Designing a minibinder against PurS

The binder covers a patch of PurS made mostly of loops and short stretches of helix, where nonpolar side chains lie beside charged and polar ones. The target is the PurS subunit of phosphoribosylformylglycinamidine synthase from Thermoplasmata, and the binder has 94 residues.

Target sequence: MLKAKVEVRLKKGVVDPEGKNITKALHLLHFNEVKEVKVAKVFEIFIADEKKEEAMKKVDEMCKKLLANPVINEYSISIEEIHD

Starting binder: SREERLQREIRELLRKLEALEREVAEAVPRYAKDPALRFRAQFRLDEADDYRRAIERIEFDDGEDYRELKGSYEYLRSMIDVLEDLLREAERAR

Folding the sequences together gives this model.
Amino acid sequence: MLKAKVEVRLKKGVVDPEGKNITKALHLLHFNEVKEVKVAKVFEIFIADEKKEEAMKKVDEMCKKLLANPVINEYSISIEEIHD
Amino acid sequence: SREERLQREIRELLRKLEALEREVAEAVPRYAKDPALRFRAQFRLDEADDYRRAIERIEFDDGEDYRELKGSYEYLRSMIDVLEDLLREAERAR
Repeated sequence: MLKAKVEVRLKKGVVDPEGKNITKALHLLHFNEVKEVKVAKVFEIFIADEKKEEAMKKVDEMCKKLLANPVINEYSISIEEIHD
Repeated sequence: SREERLQREIRELLRKLEALEREVAEAVPRYAKDPALRFRAQFRLDEADDYRRAIERIEFDDGEDYRELKGSYEYLRSMIDVLEDLLREAERAR
């Protein structure tokens, strides 16, 4: 069985309002050394009965069709084999 | 200033996005019987709602530079385009 890990981030130059709100909250909690918080989503996708090469292609398609918006997101994919 | 103008445009896009979210949320369950379309629509609605609500909490009085505002404008435009496409897809489904 394969586990694909997809990290989806905002491209540089897009306001990250959740990150900005978290930064503000951390300052209120006295973590004033925090300059910036950036938020990313990580999807762990478990894929049965597939080869890594085909799984990579399919996961990339999942990102393009659903998990990311290519106008404002960047994403990275890593795939590992896991055993049960 | 161009920052102030862009801030006003962003607020207008936020209002348009909110209205479009309601339109998609109404149209998809009414017209689309395909479970995949219904799931994709809900996924995008949740994404749009989360970003809109988060950015509405930010005051743009000062501190945001032009590049950040422009990036957010482009993001909102792209989300509107995605939701408009979903609405058209739902309408085609009757």

Every structure and outcome here is computed, with no assay behind it. Each design is compared with the baseline, the best design so far, and its edits are dropped unless it becomes the new baseline. Edits always refer to the binder, and target residues are identified as such.

1. In the binder's second helix, Ala54 and Ile55 both rest on target Pro17. What does A54N+I55L do? Prediction: a gain, and this becomes the baseline. Both keep the proline contact, while Asn54 also reaches target Glu18 and hydrogen-bonds to target Asn21. That added polar pairing may outweigh Ser72 losing hold of target Val15, though neither edit is tested alone.

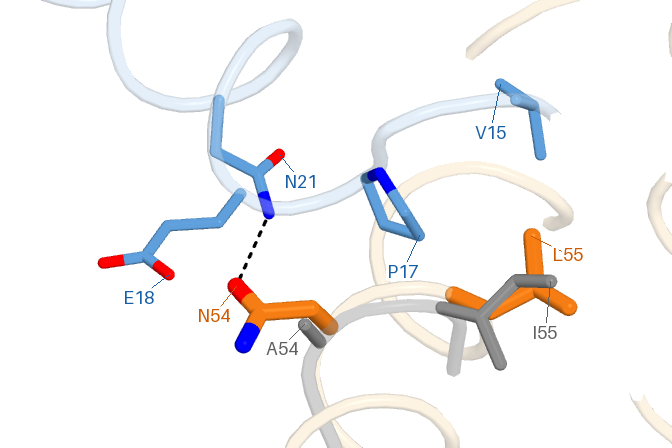
A54N+I55L beside target Val15, Pro17, Glu18 and Asn21, with old side chains gray, new ones orange and target residues blue. In every panel, a dashed line is a polar contact in that particular model; the discussion ignores those that don't recur across predictions.

2. Tyr51 hydrogen-bonds to the backbone of target Val15 and, like Leu55, lies against target Pro17. Glu47 grazes target Asn73, and Asp61 pairs with target Lys24. How does E47R+Y51I+L55E+D61S fare? Prediction: a large loss. The binder has no reliable placement, so new contacts cannot be read. Removing a ring and adding a charge beside the proline are plausible causes.

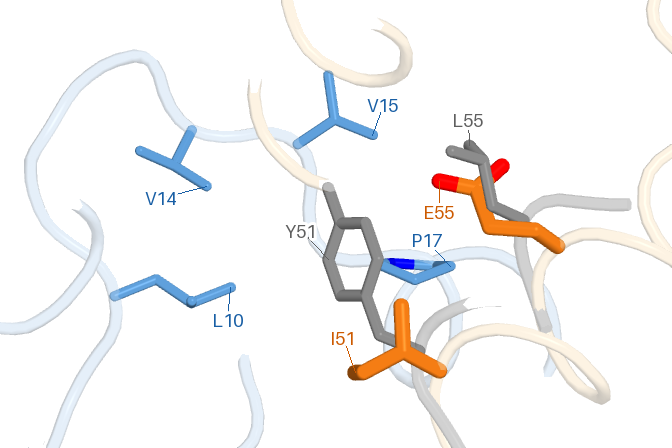
Y51I and L55E with target Leu10, Val14, Val15 and Pro17.

3. Asn54 bonds to target Asn21 and touches target Pro17 and Glu18, while Leu55 meets the proline. What follows from N54H+L55E? Prediction: binding is reduced. His54 bonds to target Asn21 through its backbone instead, and Tyr51 loses its bond to target Val15. Glu55 still touches the proline, a nonpolar neighbor that probably suits a carboxylate poorly.

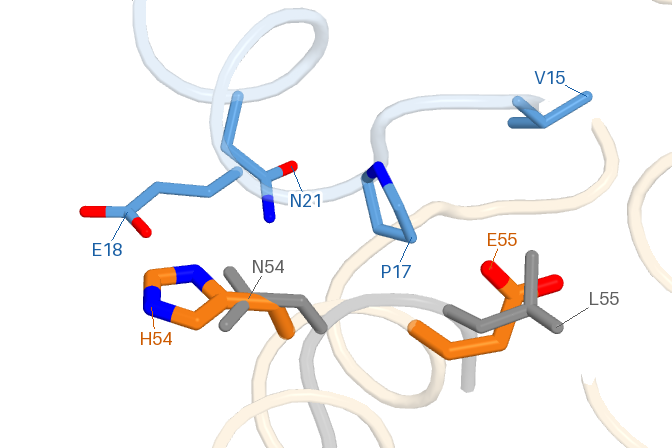
N54H+L55E with target Val15, Pro17, Glu18 and Asn21.

4. Binder Phe43, in the second helix, sits against target Leu66 and Leu67. What is the effect of F43W? Prediction: no appreciable change. Trp43 keeps both leucines, reaches the target's own Phe43 and hydrogen-bonds to the backbone of target Leu66. The larger ring fits, but its extra contacts bring no clear benefit here.

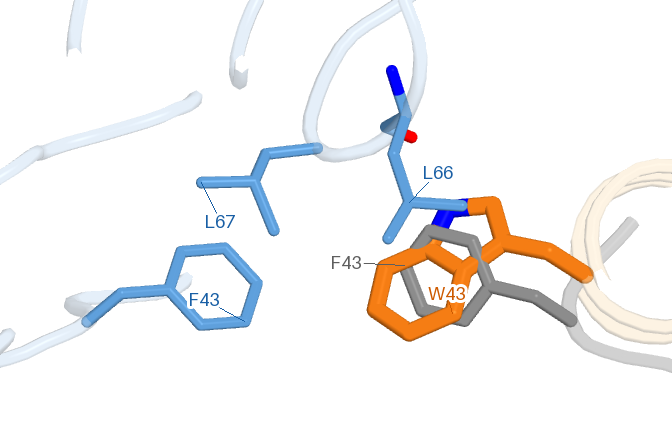
F43W with target Phe43, Leu66 and Leu67.

5. Arg67, in the third helix, has no lasting contact with the target. Does R67E matter? Prediction: binding is unchanged. Glu67 only brushes target Gly13, so the position is probably too peripheral for its charge to count.

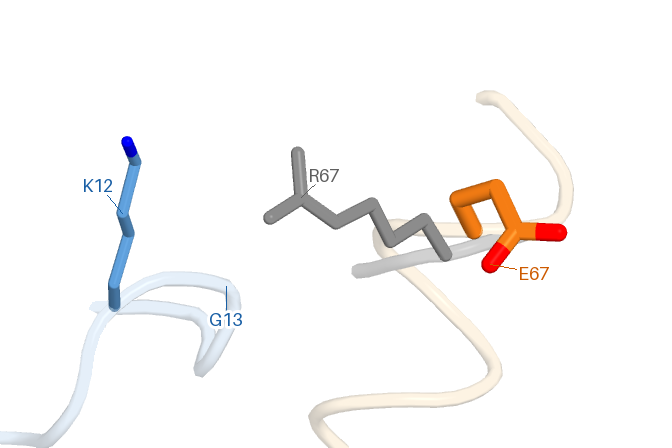
R67E with target Lys12 and Gly13.

6. Tyr51 covers target Pro17 and bonds to the target Val15 backbone, while Gly71 in the third helix skims target Gly13. Where does Y51S+G71D land? Prediction: it scores below the baseline. Ser51 hardly reaches the proline, Asp71 meets target Val15, and Tyr75 trades target Leu10 for Val15. Serine is probably too small to replace the ring, although the new charge against valine may also cost something.

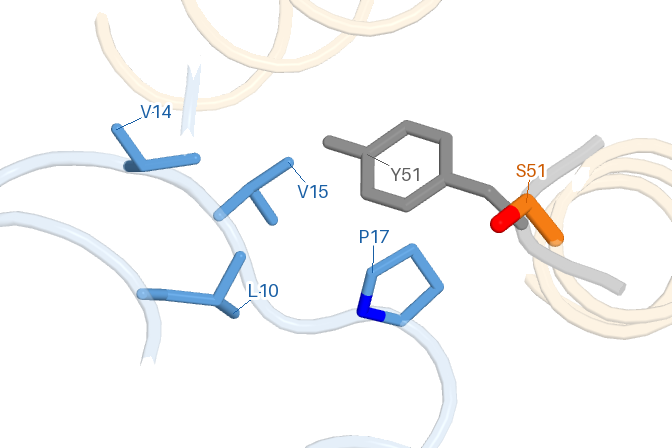
Y51S with target Leu10, Val14, Val15 and Pro17.

7. Asn54 bonds to target Asn21, and Glu68 in the third helix forms a salt bridge with target Lys20. What about N54E+E68R? Prediction: the pair is computed to be unfavorable. Glu54 still bonds to target Asn21, while Arg68 touches target Val15 and pairs with target Glu36 instead of the lysine. Glu54 also lies against target Glu18, so repulsion is one possible cause.

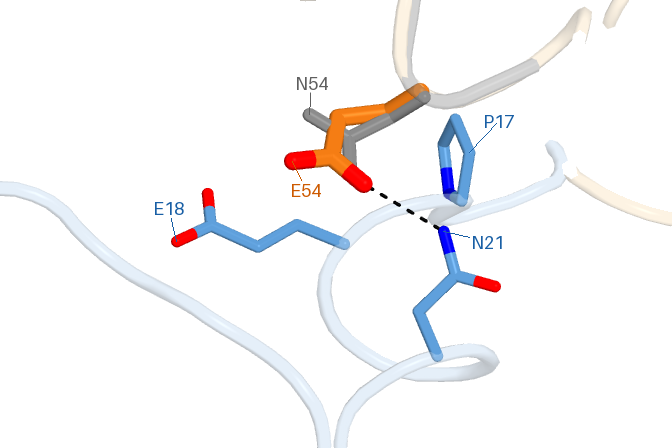
N54E with target Pro17, Glu18 and Asn21.

8. Binder Phe43 contacts target Leu66 and Leu67, and Arg57 just reaches target Asn21. How does F43L+R57S compare? Prediction: a loss. Ser57 gains a hydrogen bond to target Asn21, but Leu43 retains only target Leu66. An aromatic ring may be needed to span both leucines.

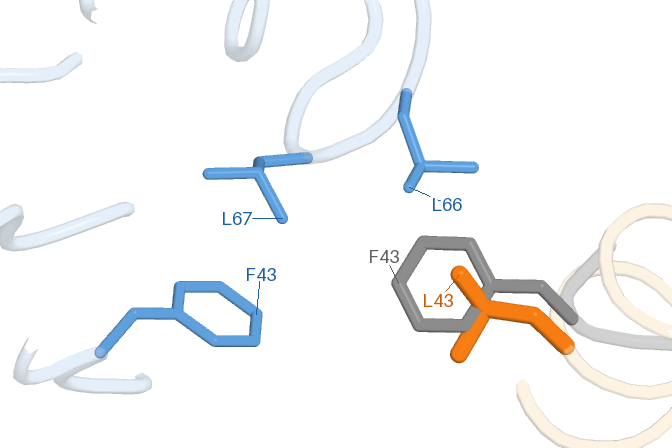
F43L with target Phe43, Leu66 and Leu67.

9. Asp50 sits near the like-charged target Glu18, and Ser78 lightly touches target Asn69, Val71 and Ile72. What does D50L+S78F change? Prediction: it scores level with the baseline. Leu50 removes the charge pairing, and Phe78 settles against target Asn69 and Val71. Both look helpful, yet the contacts do not explain why no gain follows.

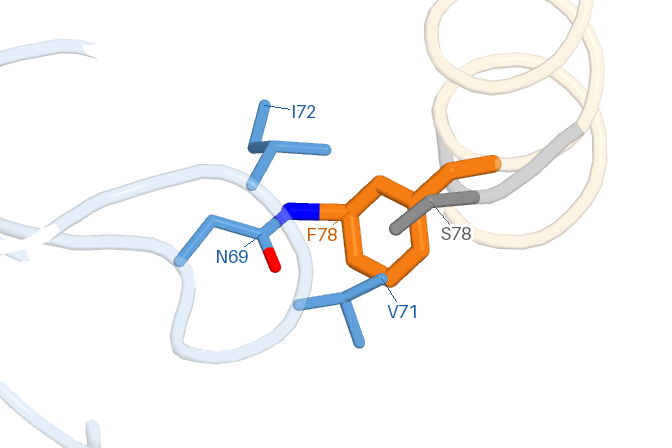
S78F with target Asn69, Val71 and Ile72.

10. Binder Phe43 rests on target Leu66 and Leu67, while Glu64, in the loop between the second and third helices, grazes target Lys20. What comes of F43W+E64F? Prediction: binding is improved, giving a new baseline. Trp43 repeats its contacts from design 4, and Phe64 lies across target Val15 and Lys20. Since F43W alone was neutral, the gain probably involves Phe64, alone or with the tryptophan. A lysine's long hydrocarbon stem can pack well against a ring.

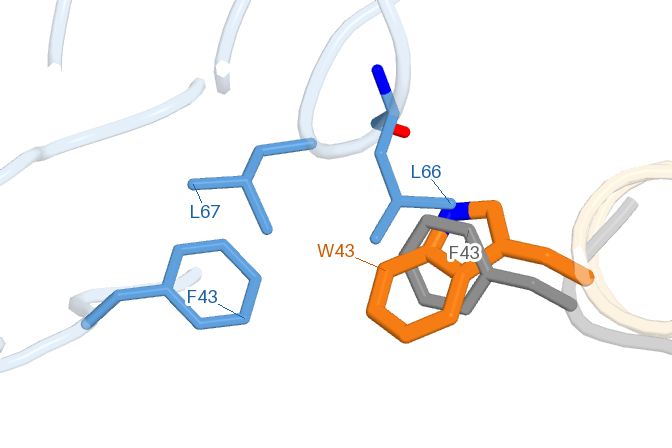
F43W with target Phe43, Leu66 and Leu67.

11. Tyr75, in the third helix, touches target Leu10, Val14 and Ile72. How does Y75V perform? Prediction: it scores above the baseline and replaces it. Val75 keeps target Val14 and Ile72 but gives up Leu10. A compact nonpolar side chain may seat more easily here, though the contacts alone do not account for the gain.

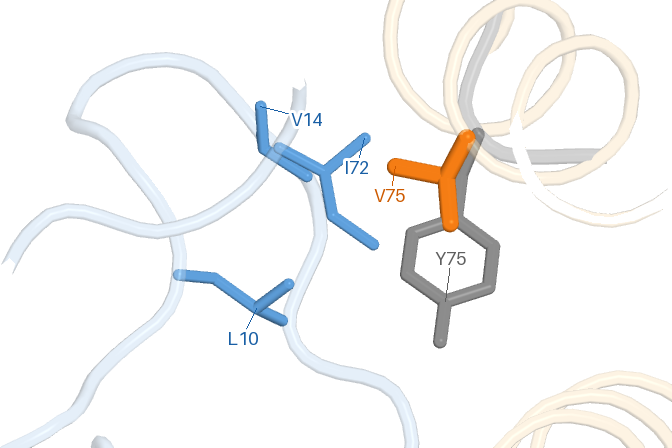
Y75V with target Leu10, Val14 and Ile72.

12. In the loop, Ile58 contacts target Pro17 and Lys20, and Gly63 has no regular partner. What does I58V+G63E bring? Prediction: neither gain nor loss. Val58 keeps both contacts, while Glu63 bonds to target Lys20 through its backbone and forms a salt bridge with target Lys24. Such exposed pairings may be worth little in competition with water.

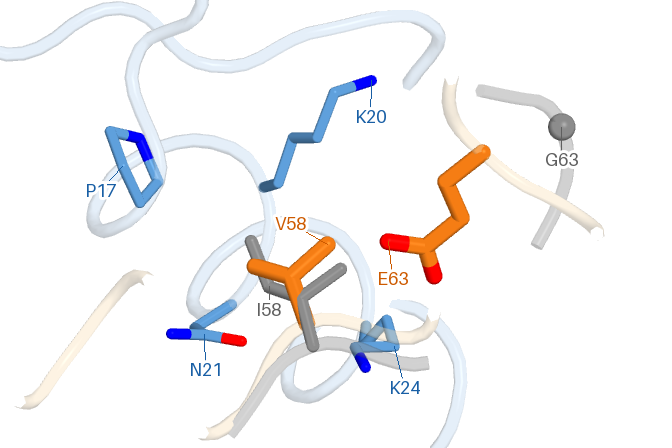
I58V+G63E with target Pro17, Lys20, Asn21 and Lys24.

13. With Ile58 again on target Pro17 and Lys20, what does I58V do alone? Prediction: binding stays about the same. Val58 holds the proline but loses the lysine, suggesting that isoleucine's extra carbon is dispensable.

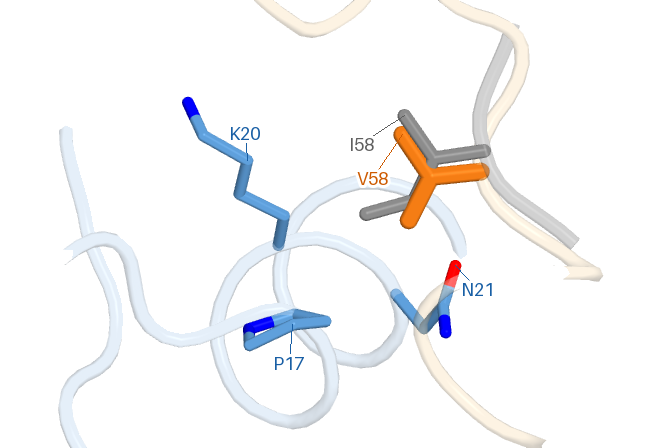
I58V with target Pro17, Lys20 and Asn21.

14. Glu68 touches target Val15 and pairs with target Lys20, while Val82 skims target Asn69. What is the result of E68K+V82I? Prediction: the edits are computed to be neutral. Lys68 keeps the valine contact without the salt bridge, and Ile82 remains marginal. That bridge appears not to be essential.

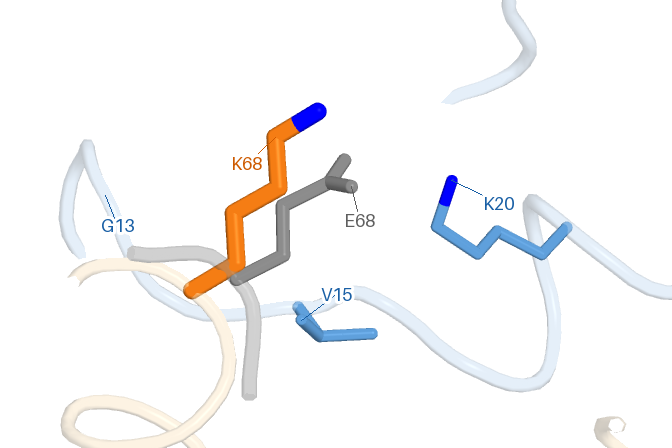
E68K with target Gly13, Val15 and Lys20.

15. Arg57, in the second helix, makes only glancing contact with target Asn21. How does R57Q fare? Prediction: it matches the baseline. Gln57 hydrogen-bonds to that asparagine, while Arg44 gains contact with target Leu66 and Asp62 with target Lys24. As with Ser57 in design 8, a bond from this position comes without a gain.

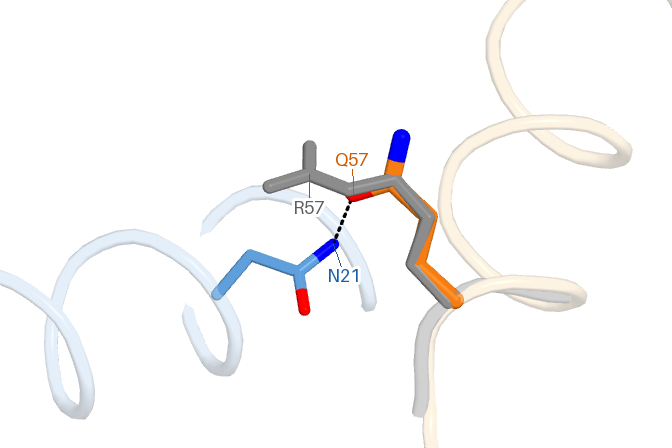
R57Q with target Asn21.

16. Asp50 is near target Glu18, Tyr51 engages target Val15 and Pro17, Glu59 has no steady partner, and Phe64 covers target Val15 and Lys20. What does D50E+Y51L+E59M+F64W do? Prediction: binding is greatly reduced. Glu50 remains near the like charge, and Met59 finds no partner. Leu51 loses the backbone bond and scarcely meets the proline, while Trp64 keeps only the lysine. Poorer coverage of target Val15 and Pro17 is the likely cause.

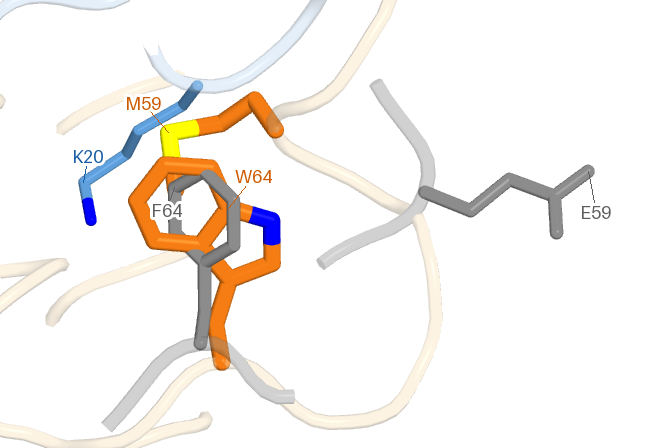
F64W and E59M with target Lys20, the old binder laid onto the new pose.

17. Arg40 brushes target Lys65 and Leu66, and Arg44 bonds to the backbones of target Leu66 and Ala68. Ile58 meets target Pro17 and Lys20, and Glu68 meets target Val15 and Lys20. How does R40K+R44Y+I58L+E68F compare? Prediction: it falls below the baseline. Lys40 stays marginal, Tyr44 loses the bond to target Ala68, and Leu58 adds target Asn21. Phe68 now covers target Val15 and Lys20, while Phe64 loses both. The rings may be competing for one spot, though the lost bond could also matter.

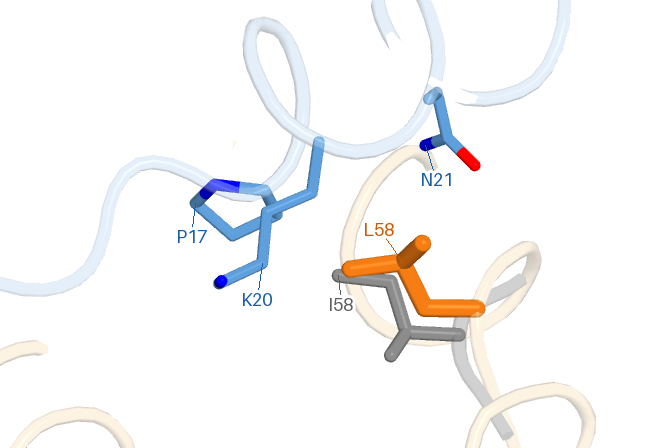
I58L with target Pro17, Lys20 and Asn21.

18. Asp50 lies close to target Glu18, and Glu68 contacts target Val15 and Lys20. What follows from D50G+E68D? Prediction: essentially no change. Gly50 leaves the interface, and Asp68 preserves both the packing and the salt bridge. Together with design 9, this suggests that the like charge at position 50 costs little.

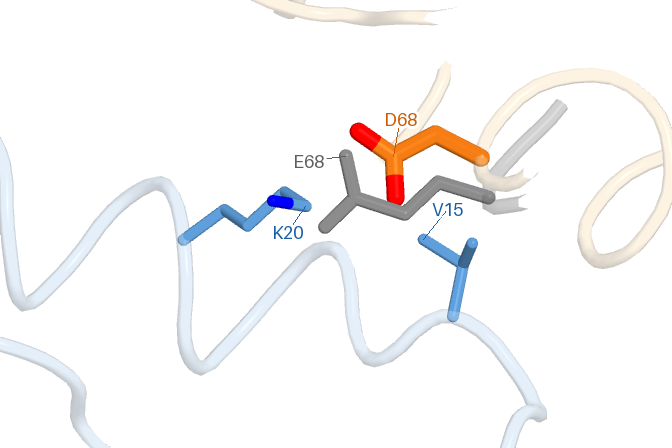
E68D with target Val15 and Lys20.

19. Tyr51 bonds to the target Val15 backbone and, like Ile58, rests on target Pro17. Ile58 also touches target Lys20, Gly63 has no steady contact, and Glu68 meets target Val15 and Lys20. What is the effect of Y51F+I58V+G63E+E68K? Prediction: the set is computed to be favorable and becomes the baseline. Phe51 keeps the proline without the hydrogen bond, and Val58 keeps both partners. Lys68 lies on target Gly13 and Val15. Glu63 touches target Val15 and, despite nearing target Glu36, joins Asp61 in pairing with target Lys20. Three of these edits appeared in neutral designs, so the gain may come from Y51F or from the combination.

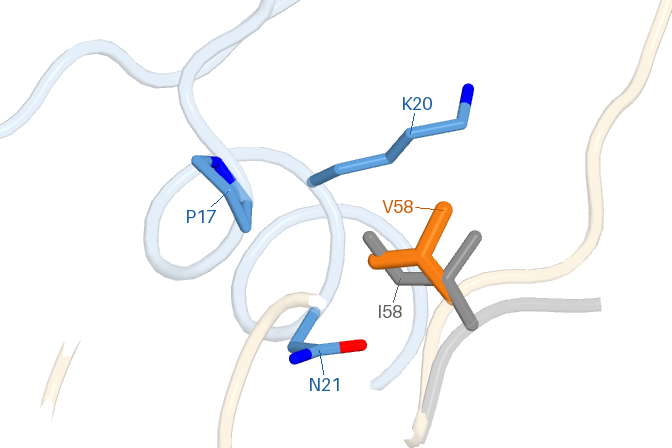
I58V with target Pro17, Lys20 and Asn21.

Design 19 is the best overall, with a confidently modelled interface and a large predicted gain over the start. It carries F43W+Y51F+A54N+I55L+I58V+G63E+E64F+E68K+Y75V.

Final binder: SREERLQREIRELLRKLEALEREVAEAVPRYAKDPALRFRAQWRLDEADDFRRNLERVEFDDEFDYRKLKGSYEVLRSMIDVLEDLLREAERAR

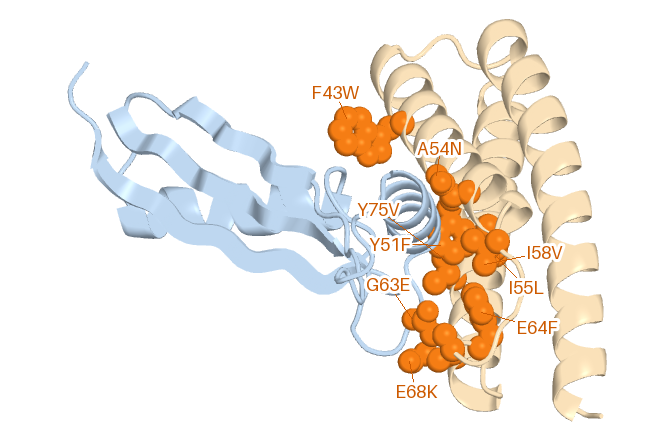
The final complex, with the target pale blue, the binder pale orange and side chains that differ from the start as orange spheres.

The predictions favor a binder that covers three nonpolar areas. Around target Val15, Pro17 and Lys20, they favor an aromatic ring at binder position 51, with or without a hydroxyl, leucine at 55, valine or isoleucine at 58 and phenylalanine at 64. Target Leu66 and Leu67 suit phenylalanine or tryptophan at 43, with Arg44 bonding to the nearby target backbone. Against target Val14 and Ile72, valine at 75 is preferred to tyrosine, the only gain from a single edit.

Among polar contacts, the best design keeps neutral Asn54 at target Asn21 and acidic loop residues beside target Lys20, while position 68 tolerates either charge. Extra hydrogen bonds and salt bridges at the rim often bring no predicted gain. The predictions disfavor designs with a nonaromatic residue at 43 or 51, glutamate at 54 or 55, or a second ring at 68 beside Phe64, although each of these warnings comes from edits made in combination.